# Fitting a nanobody to a helix and its flanking loops on NifX

The site on NifX, a nitrogen fixation protein from Nostocales, poses a mixed chemical problem. A helix presents greasy side chains among polar and acidic ones, with hydrophobic strands on one side and an exposed, glycine-containing loop at its end. A nanobody has to cover the nonpolar surface without stranding the polar groups around it.

The target sequence is: MKVAFTTSDGTHIDTHFGVAKEIDVYEVTKDGFNFVETLTFEGDLEEATHEDKITPKMEAILDCKIVYVKAIGKPVGNKLIKQGITLVRAQEYDKIPDILHVLVQSLNGDAPPLLRKALSEENKELVYAYDEE

The starting nanobody is: EVQLVESGGGLVQPGGSLRLSCAASDYTVSLDQMGWYRQAPGKGREFVAAIFRSGITNYADSVKGRFTISRDNSKNTVYLQMNSLRAEDTAVYYCAAVSWAGGPTLYWGQGTQVTVSS

Numbering runs sequentially along each chain, not by an antibody scheme. All structures and outcomes here come from a predictive model rather than measurement, and real binding may differ. Each mutant is built on the running best and compared with it.

## S54R and L106I

The nanobody's Ser54, in CDR2, hydrogen bonds to target Asp110 through both side chain and backbone. Its Leu106, in CDR3, lies against Ile99 and Val102 of the target helix. Predicted affinity is higher with the two substitutions, and this mutant becomes the running best.

Arg54 rests against Asp110 without those hydrogen bonds, while Ile106 keeps both hydrophobic partners. Framework residues Tyr37 and Arg45 now reach target His101 and Asp98, respectively. The nanobody may sit more closely along the helix, though neither substitution can be credited alone.

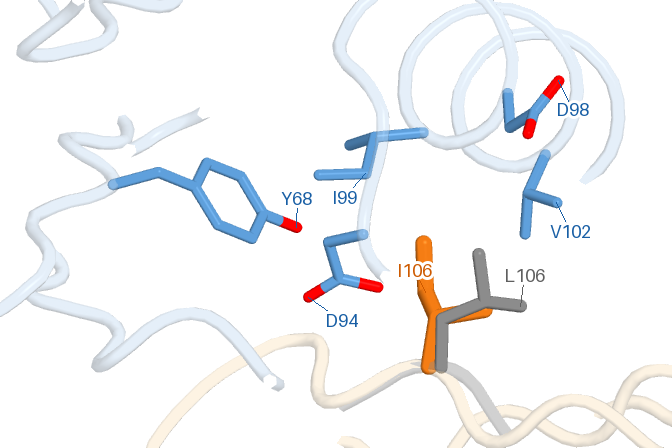
L106I beside target Asp98, Ile99 and Val102, with the old side chain gray, the new one orange and target residues blue. The close-ups each come from a single predicted structure, whose polar contacts are dashed; the text follows the consensus of the predictions, so the two can differ.

## P104L and I106L

Pro104 in CDR3 nestles among target Ile66, Val88 and Leu103, and its backbone hydrogen bonds to target Tyr68. The nanobody's Ile106 covers Ile99 and Val102 on the helix. The modelled interface deteriorates sharply.

The pose shifts, and Leu104 only grazes the target, without the Tyr68 bond. Leu106 keeps its helix contacts and adds target Asp98 and a backbone bond to Tyr93, but the nanobody's Gln33 loses its hold on target Val102 and Ser106. Either substitution could have disturbed the fit.

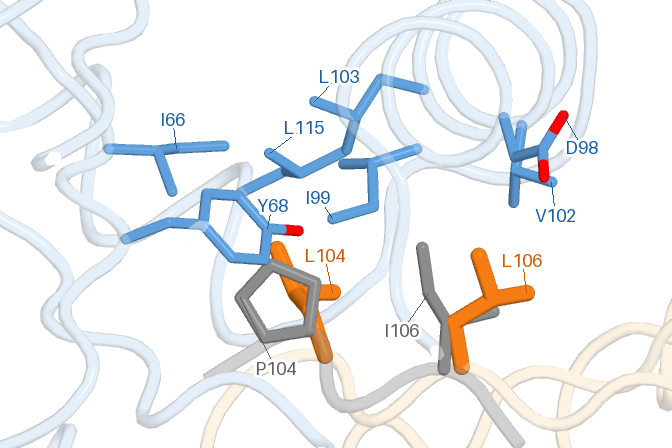
I106L and P104L with target Ile66, Tyr68, Ile99, Val102 and Leu103.

## G102R and P104A

Gly102 in CDR3 skims target Thr86 and Leu87, near where the nanobody's Pro104 meets the hydrophobic strands. Predicted binding is essentially unchanged, so the running best stays.

Arg102 finds no steady partner. Ala104 gives up target Val88 and Leu103 but keeps Ile66 and the backbone bond to Tyr68, suggesting that a small side chain lets the loop stay seated.

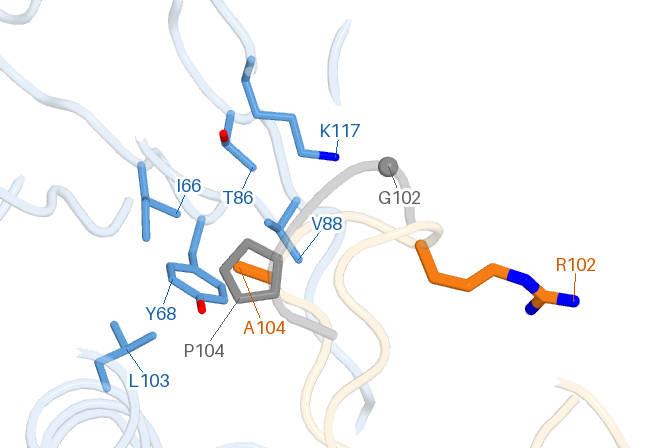
P104A and G102R near target Ile66, Tyr68, Thr86, Val88 and Leu103.

## R54K and G102L

The nanobody's Arg54 leans on target Asp110, and its Gly102 has only passing contact with the strand. This mutant is predicted to bind about as well as the running best and is not kept.

Lys54 adds a backbone hydrogen bond to Asp110, while framework Tyr37 loses target His101. Leu102 merely brushes target Leu87, Val88 and Glu125, so its extra nonpolar surface probably goes unburied.

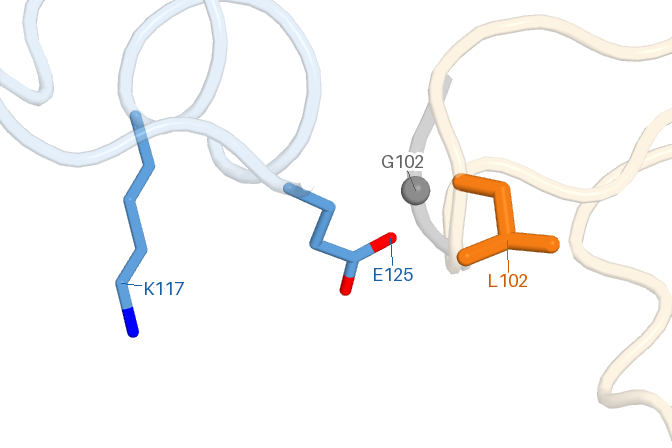
G102L with target Lys117 and Glu125.

## G102D

This substitution puts an acid on the nanobody's Gly102, at the fringe of target Thr86 and Leu87. Predicted affinity holds level, and glycine stays.

Asp102 makes only glancing contact with target Leu87 and Leu114. With basic, greasy and acidic residues all accommodated, the position seems to lie outside the working interface.

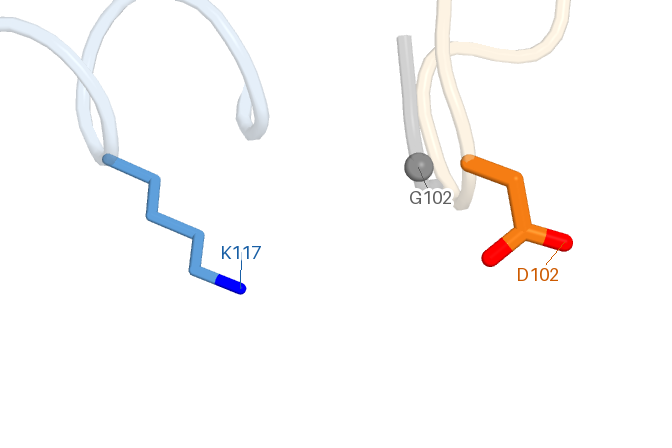
G102D with target Lys117.

## W100Q and Y107F

In the running best, CDR3's Trp100 lies against target Ser106, and the nanobody's Tyr107 skirts target Gln91 and Tyr93. Predicted binding is greatly reduced.

The model cannot place this mutant with confidence, so there are no new contacts to read. Losing the broad indole ring seems a likelier cause than losing a peripheral hydroxyl, but the pair does not separate them.

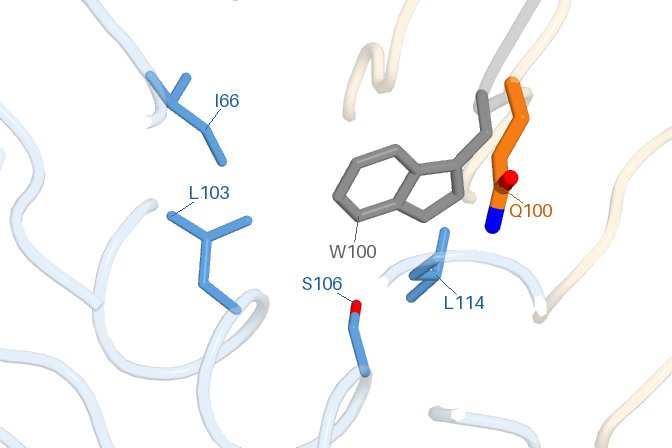
W100Q laid onto the earlier design's pose, with target Ile66, Leu103, Ser106 and Leu114.

## P104I

Here only the nanobody's Pro104 changes, in its niche between target Ile66, Tyr68, Val88 and Leu103. The mutant is predicted to bind far worse.

Ile104 makes little contact with any of the four, the backbone bond to Tyr68 disappears, and Gln33 in CDR1 again loses target Val102 and Ser106. Since alanine is accommodated, excess bulk is a more plausible explanation than loss of the proline ring.

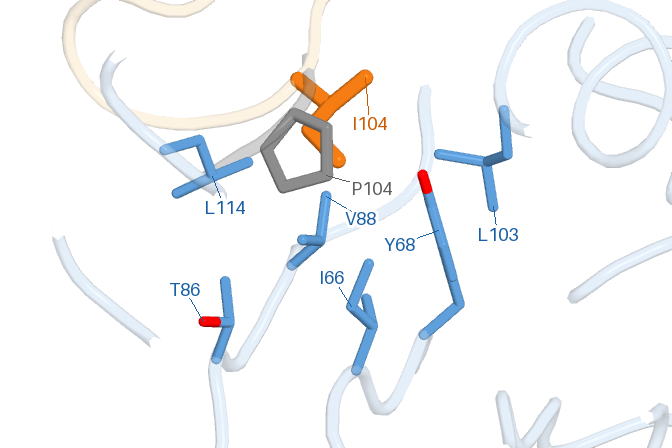
P104I among target Ile66, Tyr68, Val88 and Leu103.

## R54Q

The nanobody's Arg54 touches target Asp110 without forming a salt bridge, and this substitution removes its charge. The modelled interface improves, making the Gln54 mutant the running best.

Glutamine rests on the same aspartate, so the contacts do not explain the gain. A positive charge facing this acid is evidently not needed in the model.

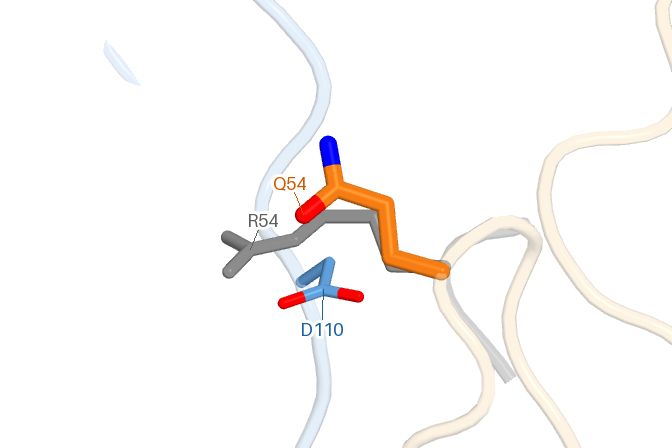
R54Q next to target Asp110.

## P104W

Tryptophan replaces the nanobody's Pro104, which contacts target Ile66, Val88 and Leu103 and bonds to Tyr68. Predicted affinity is much lower.

No reliable pose emerges. As with leucine and isoleucine, the niche is probably too shallow for the side chain, however well its hydrophobicity matches.

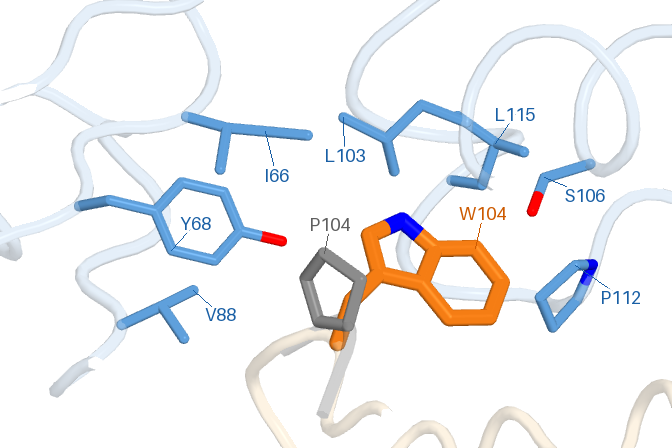
P104W laid onto the earlier design's pose, with target Ile66, Tyr68, Val88 and Leu103.

## W100V and I106V

The nanobody's Trp100 now spans target Ile66, Leu103, Ser106, Pro112, Leu114 and Leu115. Its Ile106 covers target Ile99 and Val102 and makes a backbone hydrogen bond to Tyr93. With valine at both positions, predicted binding drops steeply.

The model finds no convincing placement. Valine is hydrophobic but could hardly span the patch that tryptophan covers, and the shorter residue at 106 may add to the loss.

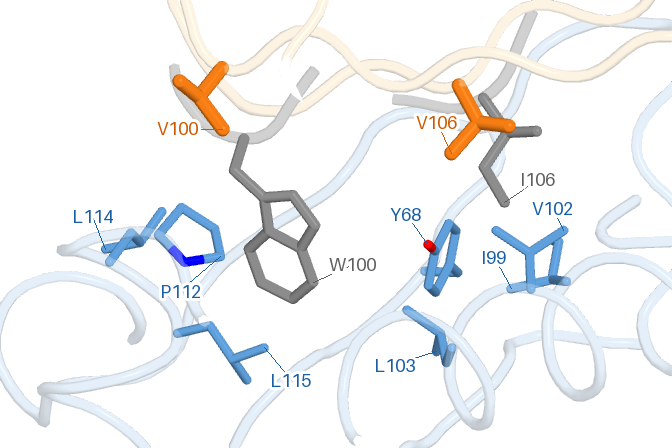
W100V and I106V laid onto the earlier design's pose, with target Ile99, Val102, Leu103, Pro112, Leu114 and Leu115.

## G103T and I106A

CDR3's Gly103 passes lightly over target Thr86, Val88 and Leu114, while the nanobody's Ile106 sits on the helix. This mutant is predicted to bind much worse.

Its pose is too uncertain to interpret. Alanine would leave target Ile99 and Val102 less covered, and threonine could restrict a turn that relies on glycine's flexibility. Either or both may be responsible.

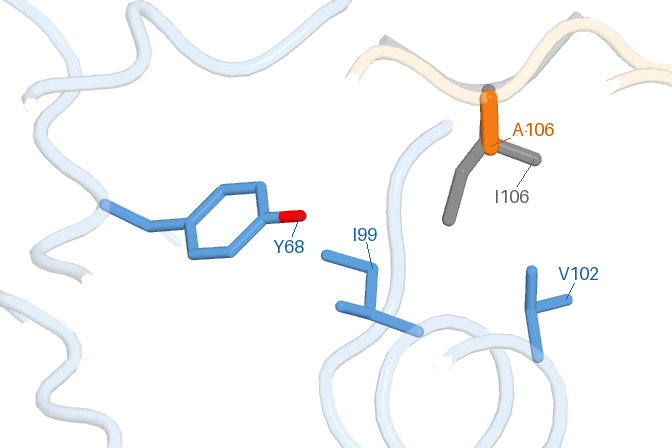
I106A laid onto the earlier design's pose, with target Tyr68, Ile99 and Val102.

## I106L

This substitution restores the nanobody's original leucine where Ile106 meets target Ile99, Val102 and Tyr93. The modelled interface deteriorates markedly.

Leu106 still touches both helix residues, but the backbone bond to Tyr93 goes, as does the contact of CDR1's Asp32 with target Pro112. The two side chains are isomers, so shape probably matters: branching close to the backbone may hold CDR3 in a better register. This supports isoleucine's share in the first mutant's predicted gain.

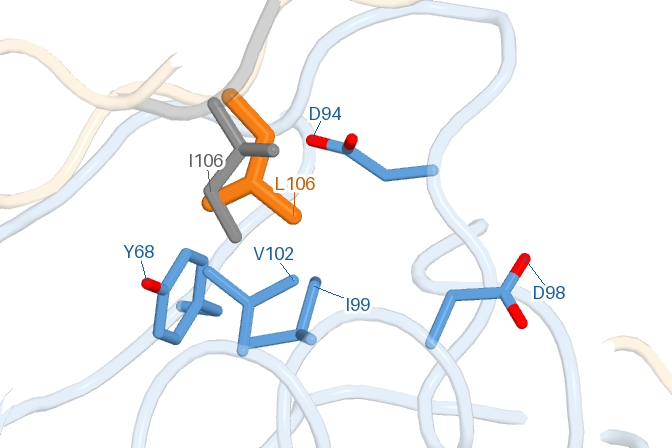
I106L beside target Asp98, Ile99 and Val102.

## Y107M

The nanobody's Tyr107 has only a slight contact with target Tyr93. Predicted binding is reduced with methionine, and tyrosine stays.

Met107 is just as peripheral, but the nanobody's Trp100 loses target Leu103. The aromatic ring may help by supporting the shape of CDR3.

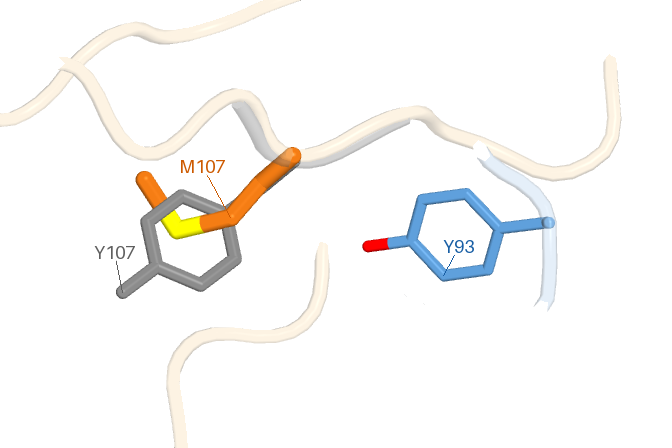
Y107M near target Tyr93.

## Q33T

Gln33 in CDR1 lies along target Gln105 and Ser106, hydrogen bonding to Ser106 and to the backbone of Val102. Predicted affinity is far lower with threonine.

Thr33 hardly reaches Ser106 and makes neither bond. The nanobody's Asp32 also loses target Pro112, and its Trp100 loses Ile66 and Leu103. Threonine is polar but presumably too short to tie the loop to the helix.

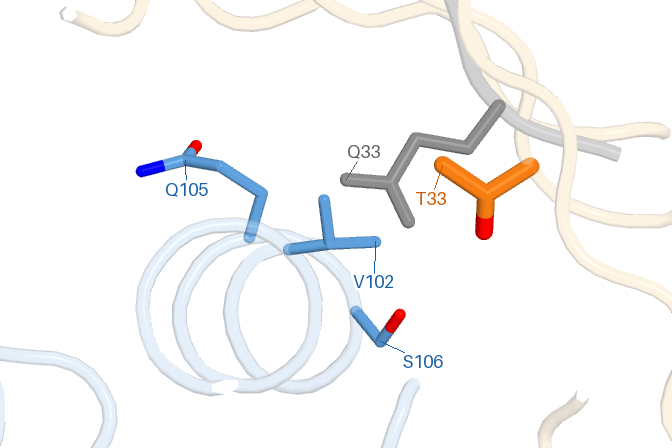
Q33T with target Val102, Gln105 and Ser106.

## D32H and I56Y

The nanobody's Asp32 touches target Pro112, and Ile56 in CDR2 lies over target Gly109 and Asp110. Together the substitutions greatly reduce predicted binding.

His32 has no stable contact, and Tyr56 keeps only Gly109. The nanobody's Phe52 and Gln54 make new contacts with Asp110, but its Gln33, Phe52 and Trp100 lose contacts with target Val102, Ser106 and Ile66, respectively. Gains at the rim apparently cannot offset losses at the center, whichever substitution causes them.

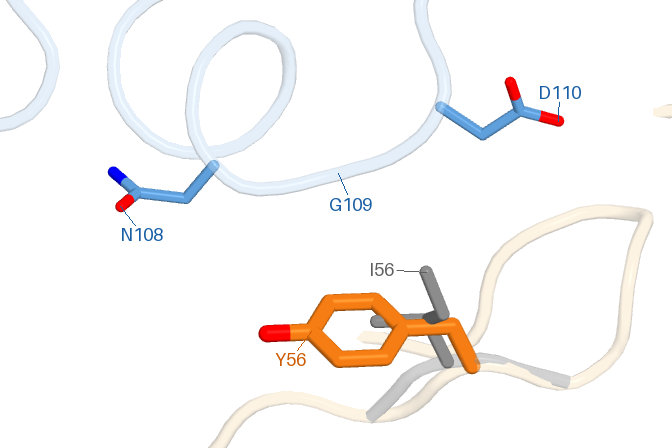
I56Y beside target Asn108, Gly109 and Asp110.

## F52Q

Phe52 in CDR2 covers the end of the target helix, across Gln105, Ser106, Asn108 and Gly109. The glutamine mutant is predicted to bind considerably worse.

Gln52 retains only Gly109, and the nanobody's Asp32 and Gln33 lose contacts too. Although this surface is polar, it seems to suit a flat ring that can lie over backbone and small side chains.

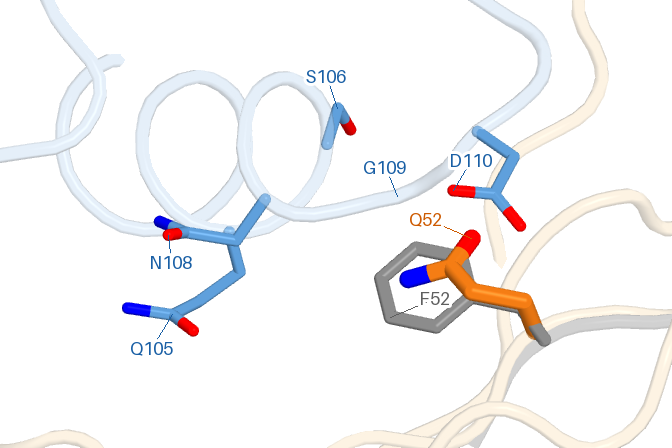
F52Q with target Gln105, Ser106, Asn108, Gly109 and Asp110.

## F52P and T105K

Proline replaces the nanobody's Phe52 at the helix end, and lysine replaces CDR3's Thr105, which grazes target Gln91. The modelled interface suffers badly.

Pro52 touches only target Asp110, and Lys105 brushes Val88 and Arg89. The nanobody's Ile106 gains a backbone bond to target Gln91, but Asp32 and Gln33 suffer the same losses as with F52Q. That resemblance points to the missing ring, without clearing the lysine.

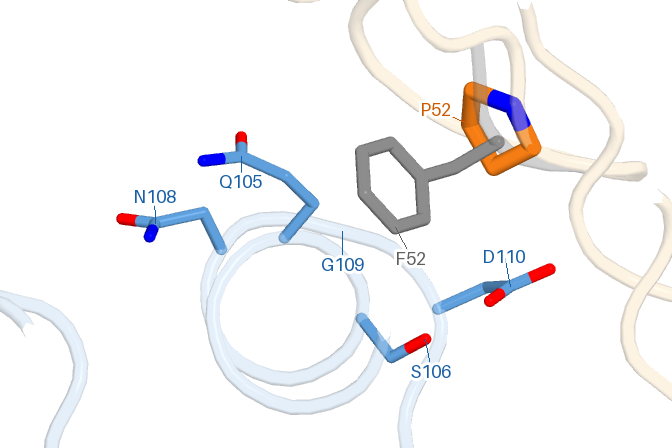
F52P with target Gln105, Ser106, Asn108, Gly109 and Asp110.

## N58I and P104I

Asn58 in CDR2 hydrogen bonds to target Gln105, and the nanobody's Pro104 occupies its niche beside target Tyr68. Predicted affinity is much lower.

The model settles on no trustworthy pose. An isoleucine side chain cannot make Asn58's bond, but P104I is already damaging alone, so little can be concluded about position 58.

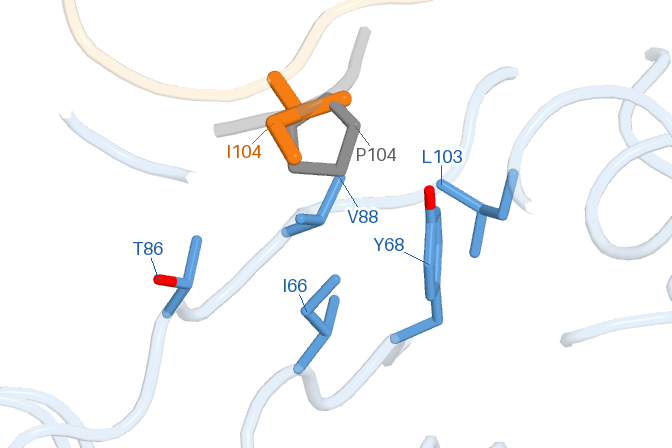
P104I laid onto the earlier design's pose, with target Ile66, Tyr68, Val88 and Leu103.

## The design carrying S54Q and L106I

The best design overall is the mutant made by R54Q, which differs from the start by S54Q and L106I. It is predicted to bind far better than the starting nanobody, with a confidently modelled interface.

Its sequence is: EVQLVESGGGLVQPGGSLRLSCAASDYTVSLDQMGWYRQAPGKGREFVAAIFRQGITNYADSVKGRFTISRDNSKNTVYLQMNSLRAEDTAVYYCAAVSWAGGPTIYWGQGTQVTVSS

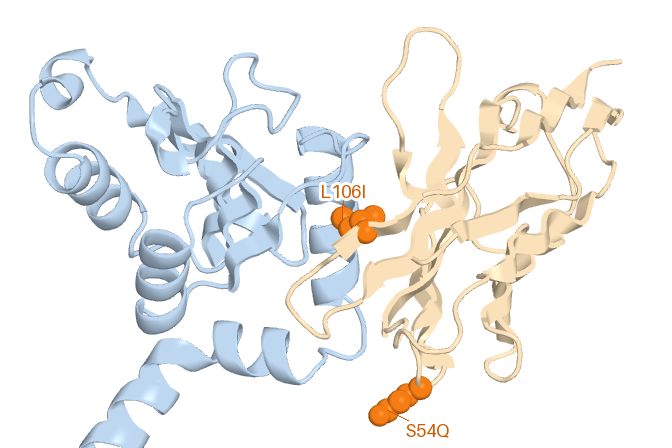
The final complex, with the target pale blue, the nanobody pale orange and side chains that differ from the start as orange spheres.

## What the predictions favor against NifX

The predictions favor a CDR3 whose hydrophobic residues are matched to the target in size and shape. That means tryptophan at 100 over the patch around target Leu103, Pro112 and Leu114, and isoleucine rather than leucine at 106 against target Ile99 and Val102. Position 104 needs a compact residue, proline or perhaps alanine, that preserves the backbone bond to target Tyr68.

Along the helix, they favor the reach and hydrogen bonding of the nanobody's Gln33 and the flat ring of its Phe52. Framework Tyr37, Phe47 and Trp108 add cover, and Arg45 forms a salt bridge with target Asp98, though none of these is varied. At the edges, nanobody position 54 does better with glutamine than arginine, 107 does better with tyrosine than methionine, and 102 accepts very different residues without benefit.

For predicted binding, the things to avoid are bulk at nanobody position 104, a shorter side chain at 33, loss of the aromatic ring at 52 and, on the evidence of paired substitutions, a smaller residue at 100 or 106.